A nanobody against the ribonuclease P protein component from Cytophagales

The site on this Cytophagales ribonuclease P protein component combines exposed aromatic side chains and an accessible strand backbone with a border rich in lysines. A binder has to cover the rings and satisfy backbone hydrogen bonds while accommodating the positive charge around them. All structures and binding effects described here are computational predictions, with no experimental measurements behind them.

Target sequence: MRDCTFSKRERLHSKKLIKELFAKGSSFFLYPFKVIYLNQPNDTTHRLLVSVSKKKLRRAVDRNYIKRRVKEAYRLNKYVLEERGVPKKLIALIYVSQDLMGYREIEPKLKKILHKIPAAKNPTNE

Starting nanobody sequence: QVQLVESGGGSVQAGGSLRLSCAASGTTASKYFMGWFRQAPGKEREGVAALFSKYDVTYYADSVKGRFTVSLDNAKNTVYLQMNSLKPEDTALYYCAATNGLEVYWGEPSSYDYWGQGTQVTVSA

Computed backbone of the complex, before any changes:
């Protein structure tokens, strides 16, 4: 059935892996997110980094508000990656909007992003 | 409507620099997703760099990271591509492209609605 947990393993913390993701990852823009992803075929799970632009949301409480809703939306919708047979990935979601979007606005955007991450071979410059 | 005119191309020795310009009209460039593409003979058009100034978003191809910089001059409504440490492999026809879409694969030509005619860059060994 659908896994709705968001464990410590599923969070991207490693400075080495974050550097590799930003250096070698493929990316696309789907407002309000810049999305970066990189295949990690030997990993046991997808790993997620959520970042919120300080230039756009200067108050820490507002950035934490967005991070919590993005993580909740991911937790509830990450099943899409499994149902599509997506190889394990490092994923960064970077929120670049000035708007303090609620869950009802974030969740559909996140779900669409999860449908757009490639399911088979990862395109190099796409 | 929206028009893009590239300039600044030319011939240069390897290791040299050029700055390409993309003058936009019929729109405010900062509100569009702006891309630079290049096409060498016999090859497909490939993404080089992109900028969505409204959201402070930039992208670079791996082959140009650290050497090329994309920027925007709001007053002149002009996007620049500063190209340093040029290599013969950078020889190509360079295009400016734009879209007002909110779902953009920055390196995919099909994501862009408007295109310039191109400016030639030739880098000799």

Numbering runs sequentially along each chain and follows no antibody scheme. At the start, binder Phe33 in CDR1 and Phe52, Tyr55 and Val57 in CDR2 gather around target Phe29. The CDR3 backbone pairs with target Phe29 and Tyr31, while binder Asp56 and Glu103 form salt bridges to target lysines. Each variant is built on and compared with the baseline, the best design so far, which is initially this sequence.

Leu102Ser, in CDR3, underperforms the baseline in silico. Leucine lies against target Tyr31 and also makes a backbone hydrogen bond with it. Serine keeps the bond but loses the side-chain contact, probably because it is too small and polar to cover the ring. Leu102 stays.

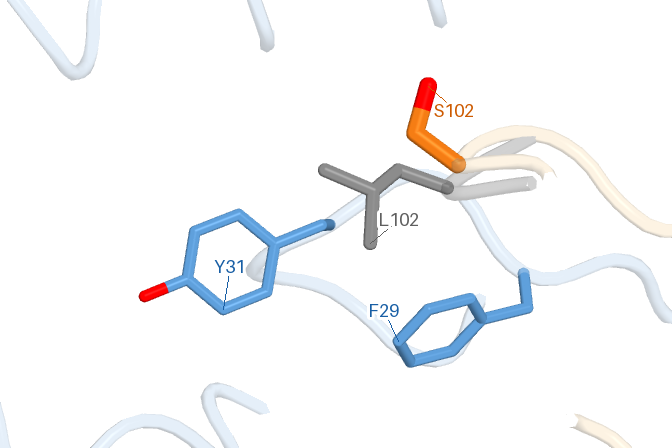
Leu102Ser beside target Phe29 and Tyr31, with the old side chain in gray, the new one in orange and target residues in blue. Throughout, dashed lines are the polar contacts of just the one model drawn; the text counts only contacts that most of the models share.

With Lys54Gly in CDR2, predicted affinity falls sharply. Binder Lys54 makes a backbone hydrogen bond to target Lys56, whereas the variant cannot be placed on the target with confidence. Glycine could in principle make the same bond, so the contact alone does not explain the loss; added flexibility may unsettle the loop. The baseline is unchanged.

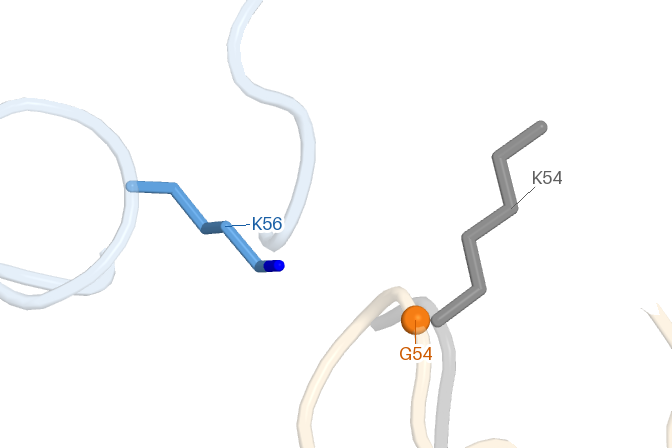
Lys54Gly near target Lys56.

Thr58Asp + Gly101Ala scores above the baseline. Position 58 in CDR2 retains its backbone hydrogen bond to target Lys34, and position 101 in CDR3 has no persistent target contact before or after. Aspartate may suit the positive surroundings, and alanine may stiffen its loop, but neither can be credited separately. Both replacements enter the baseline.

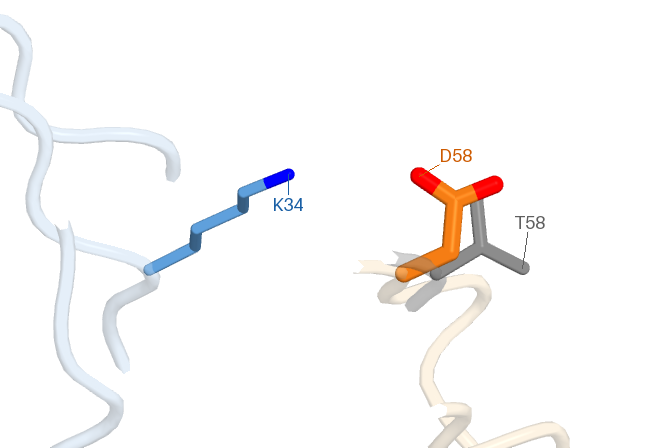
Thr58Asp near target Lys34.

Predicted affinity rises with Val57Thr. In CDR2, valine touches target Phe29 and Val96, while threonine rests against target Lys34 instead. It keeps the branched shape but exchanges a methyl group for a hydroxyl, which plausibly suits the boundary between a hydrophobic patch and a charged residue. Thr57 is carried forward.

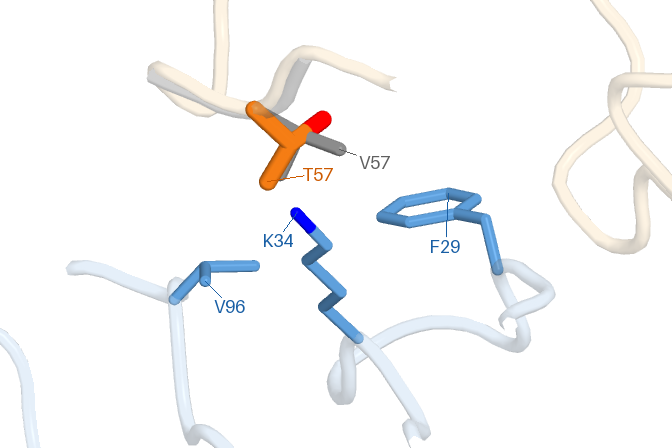
Val57Thr among target Phe29, Lys34 and Val96.

Thr57Ser + Tyr59His, both in CDR2, scores far below the baseline. Position 57 shifts from target Lys34 to Phe29. Histidine preserves the tyrosine's packing against target Ser27 and Lys34, reaches Phe28 and hydrogen bonds to Ser27. Elsewhere, binder Asp58 gains a salt bridge to target Lys34 and framework Lys65 bonds to the backbone of target Gly25, but binder Glu103 loses its salt bridge to target Lys116. The gains at CDR2 may come at the expense of the fit at CDR3, though the responsible replacement is unclear. Neither is kept.

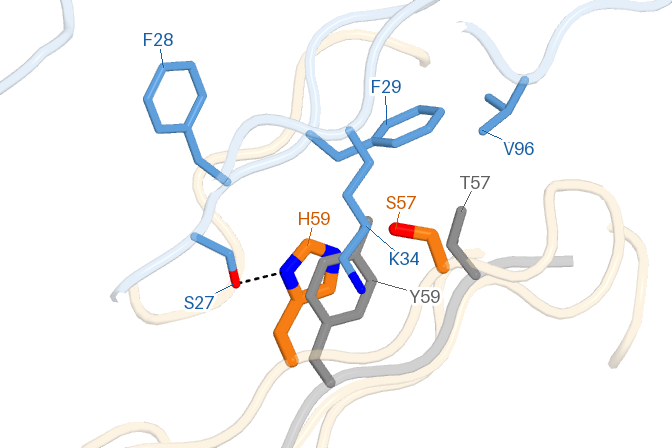
Thr57Ser + Tyr59His with target Ser27, Phe28, Phe29, Lys34 and Val96.

For Phe52Lys + Tyr105His, the computed result is a large drop in affinity. In CDR2, the phenylalanine's contact with target Phe29 disappears, and lysine finds no stable partner. In CDR3, histidine still lies against target Phe28 as tyrosine does. Trading an aromatic contact for positive charge near a basic surface is the likelier cause, although the pair does not isolate it. The baseline stands.

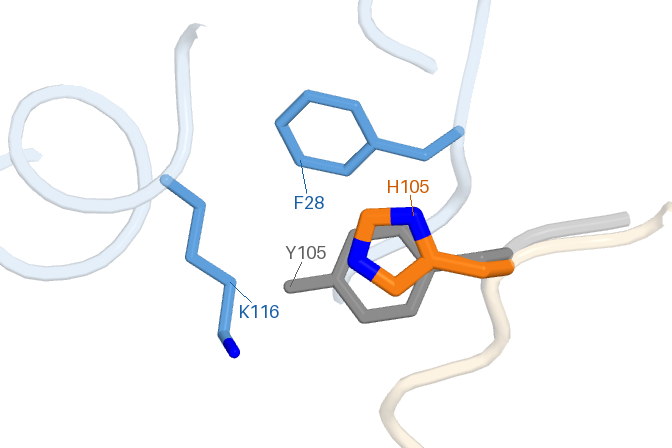
Tyr105His beside target Phe28 and Lys116.

Trp106Ala, in CDR3, underperforms in silico. Tryptophan only grazes target Ser27, and alanine has no lasting target contact. Binder Val104 gains packing on target Phe29, but binder Tyr59 loses its hold on target Ser27 and Lys34. This suggests that the large indole ring helps position other binder residues, so Trp106 matters despite its marginal direct contact and is retained.

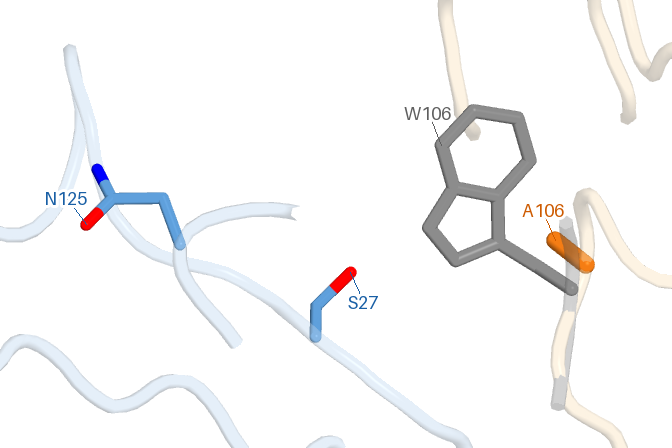
Trp106Ala with target Ser27 and Asn125.

Tyr55Glu + Trp106Asn sends predicted affinity steeply down. In the baseline, CDR2 Tyr55 spans target Phe29, Tyr31 and Val96, and Trp106 brushes target Ser27. The variant yields no reliable binding geometry, so its contacts cannot be read. A carboxylate is presumably ill suited to that hydrophobic patch, but the loss of tryptophan may contribute too. Both replacements are dropped.

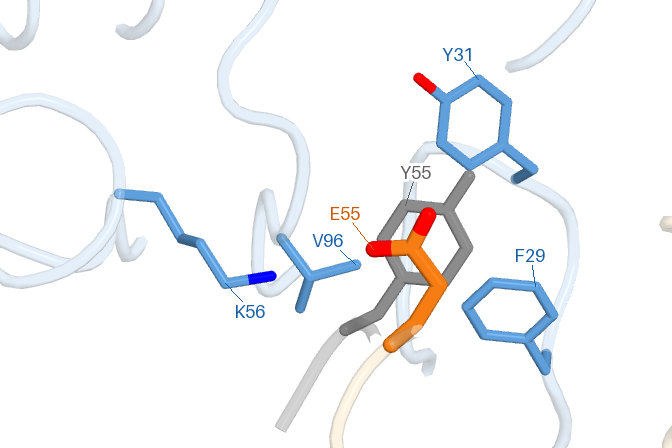
Tyr55Glu with target Phe29, Tyr31, Lys56 and Val96.

Tyr55Arg + Val104Glu scores well below the baseline. Again the modelled placement is uncertain. The pair removes the ring that covers target Phe29, Tyr31 and Val96 and alters the CDR3 residue whose backbone bonds to target Phe29. Charges at both positions could be costly to bury, though their effects cannot be separated. Tyr55 and Val104 remain.

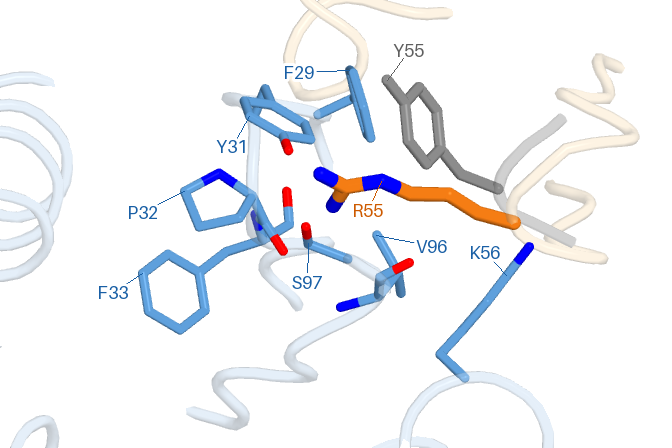
Tyr55Arg, overlaid on the baseline pose, near target Phe29, Tyr31, Lys56 and Val96.

With Tyr59Glu + Glu103Phe, predicted affinity falls. Glutamate at 59 replaces packing against target Ser27 and Lys34 with a hydrogen bond to the former and a salt bridge to the latter. In CDR3, phenylalanine at 103 keeps contact with target Leu30 and lies against Phe28 and Lys116, but gives up the salt bridges to target Lys112 and Lys116. Binder Tyr105 also gains a hydrogen bond to the target Lys116 backbone. The new interactions apparently do not repay those lost, and the pair is set aside.

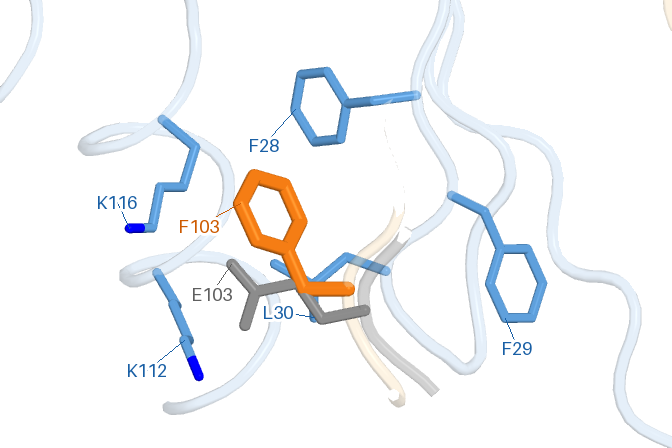
Glu103Phe among target Phe28, Phe29, Leu30, Lys112 and Lys116.

Tyr105Asp outperforms the baseline in silico. This CDR3 position gives up packing against target Phe28 and forms a salt bridge to target Lys116, which binder Glu103 also engages. Charge complementarity with that lysine-bearing helix appears to be worth more here than the aromatic contact. Asp105 joins Thr57, Asp58 and Ala101 in the baseline.

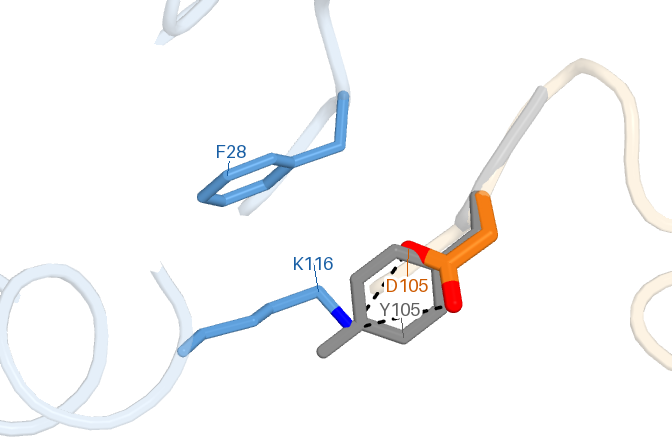
Tyr105Asp beside target Phe28 and Lys116.

Phe52Val + Asp58Gly lowers predicted affinity greatly. The baseline has Phe52 against target Phe29 and the Asp58 backbone bonded to target Lys34; the variant has no dependable pose. Valine may be too short to replace the ring, while glycine removes a negative charge and could loosen CDR2. Either or both may be responsible, and neither is adopted.

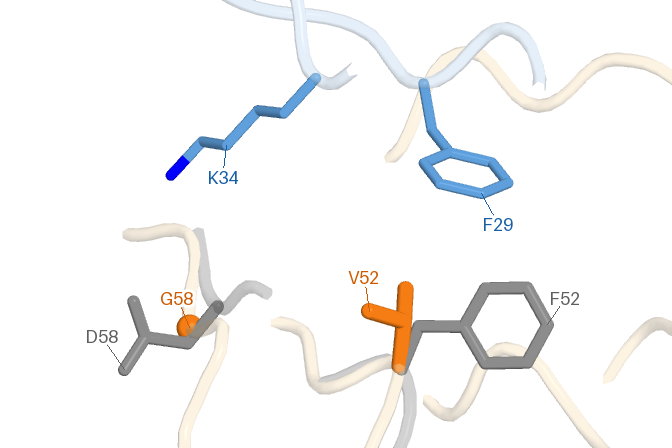
Phe52Val + Asp58Gly, overlaid on the baseline pose, with target Phe29 and Lys34.

Leu102Ile scores far below the baseline. Like serine, isoleucine preserves the backbone hydrogen bond with target Tyr31 but loses the packing against it. Since leucine and isoleucine are equal in size and similarly hydrophobic, shape seems decisive. Branching next to the backbone may keep isoleucine from the ring, though the contacts do not explain why it fares so poorly. Leucine is kept.

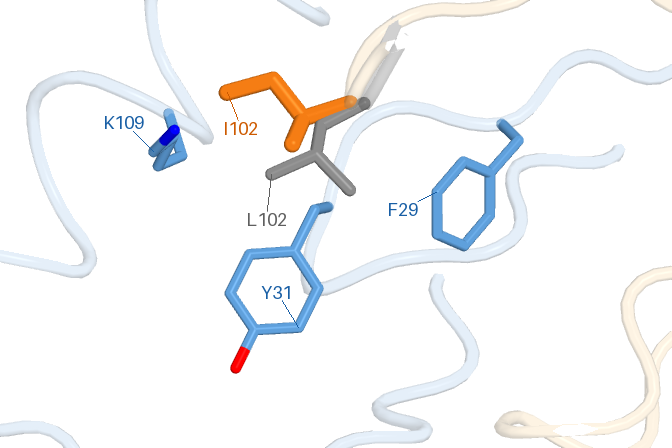
Leu102Ile with target Phe29, Tyr31 and Lys109.

Trp106Asn, taken alone, brings a steep fall in predicted affinity. Asparagine turns a glancing contact with target Ser27 into hydrogen bonds to its side chain and backbone. Yet binder Tyr59 loses its packing on target Ser27 and Lys34, just as with alanine at 106. The repetition strengthens the inference that tryptophan supports Tyr59, and Trp106 stays.

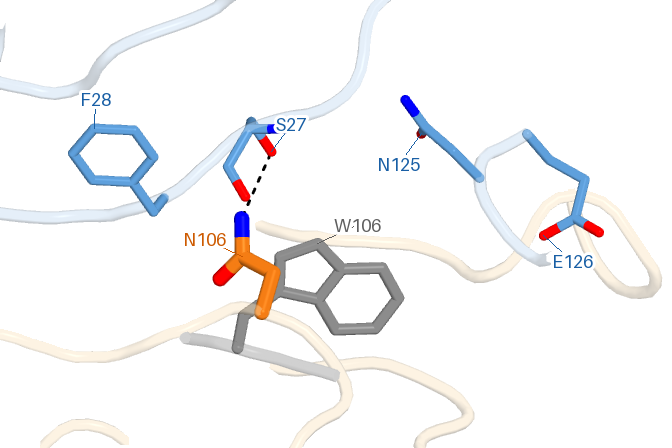
Trp106Asn with target Ser27, Phe28, Asn125 and Glu126.

Tyr55Leu underperforms by a wide margin in silico. Leucine touches the same target residues as tyrosine: Phe29, Tyr31 and Val96. Binder Asp56 gains packing against target Lys56 and binder Val104 against target Phe29, while binder Thr57 loses contact with target Lys34. These shifts do not clearly account for so large a loss. A broad, flat ring may fit the patch in a way that an aliphatic side chain cannot. The baseline keeps Tyr55.

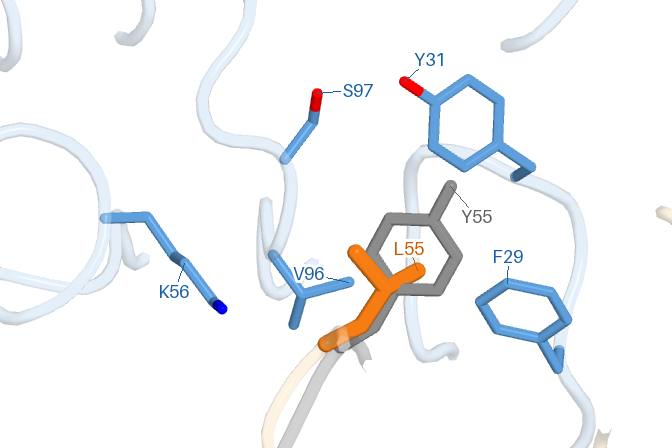
Tyr55Leu among target Phe29, Tyr31, Lys56, Val96 and Ser97.

Under Tyr59Gln, predicted affinity drops markedly. Glutamine hydrogen bonds to target Ser27 but loses the tyrosine's packing against Ser27 and Lys34. The histidine and glutamate variants also make a bond to Ser27 and also score lower, albeit with other replacements present. The tyrosine ring's particular fit therefore seems more useful than that bond, and it is retained.

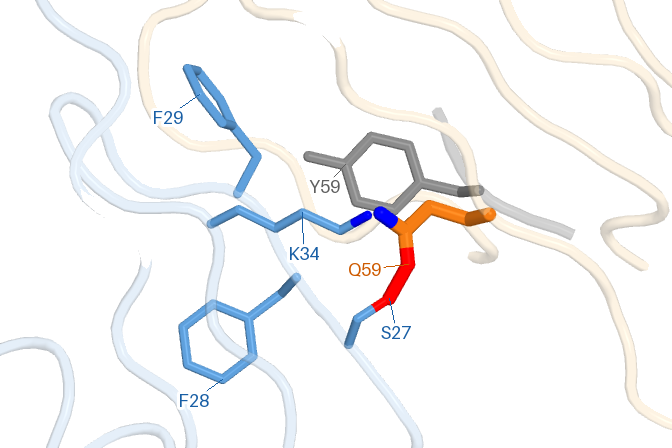
Tyr59Gln with target Ser27, Phe28, Phe29 and Lys34.

Phe33Ile + Gly107His scores far below the baseline. In CDR1, isoleucine still contacts target Phe29. In CDR3, histidine just reaches target Ser27, where glycine has no persistent contact, and binder Thr57 gains a hydrogen bond to target Lys34. The contacts offer no clear explanation; poorer ring coverage at 33 and strain from replacing glycine at 107 are both possible. Neither replacement is kept.

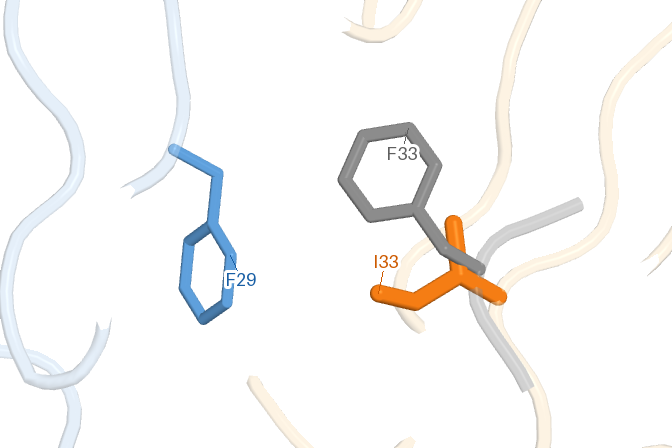
Phe33Ile beside target Phe29.

The best design overall carries Val57Thr + Thr58Asp + Gly101Ala + Tyr105Asp. It scores far above the starting nanobody, and its interface is predicted with confidence. In this model, binder Asp56 forms salt bridges to both target Lys55 and Lys56, and framework Lys65 retains its original hydrogen bond to the backbone of target Ala23.

Final nanobody sequence: QVQLVESGGGSVQAGGSLRLSCAASGTTASKYFMGWFRQAPGKEREGVAALFSKYDTDYYADSVKGRFTVSLDNAKNTVYLQMNSLKPEDTALYYCAATNALEVDWGEPSSYDYWGQGTQVTVSA

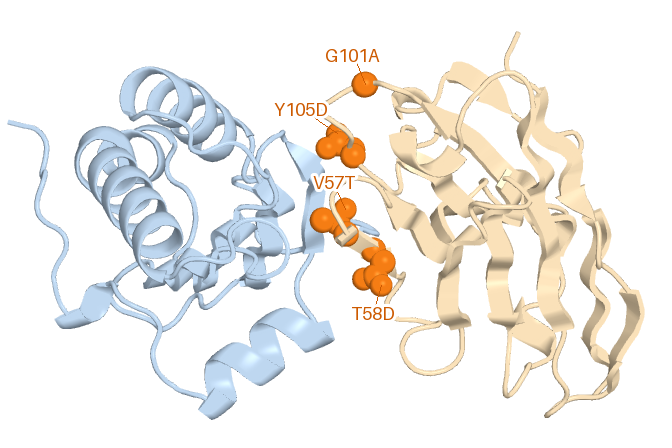
The final complex, with the target in pale blue, the binder in pale orange and side chains that differ from the start as orange spheres.

The predictions favor a closely fitted aromatic and hydrophobic center over target Phe29, Tyr31 and Val96. On the binder, this means tyrosine at 55 and leucine at 102, along with phenylalanines at 33 and 52, for which the evidence comes only from paired replacements. Tyr59 is preferred against target Ser27 and Lys34, apparently supported by Trp106. The backbones of binder Lys54, Asp58, Leu102 and Val104 supply hydrogen bonds around this center.

At the edges, the predictions favor a small, branched polar threonine at binder position 57 and acidic side chains facing the target lysines: Asp56 toward Lys55 and Lys56, Glu103 toward Lys112 and Lys116, and Asp105 toward Lys116. Of these acids, only Asp105 is tested in isolation. The modelled results argue against glycine at 54, charged residues in the hydrophobic center, treating hydrophobic side chains as interchangeable, and giving up the rings at 59 or 106 for an extra hydrogen bond.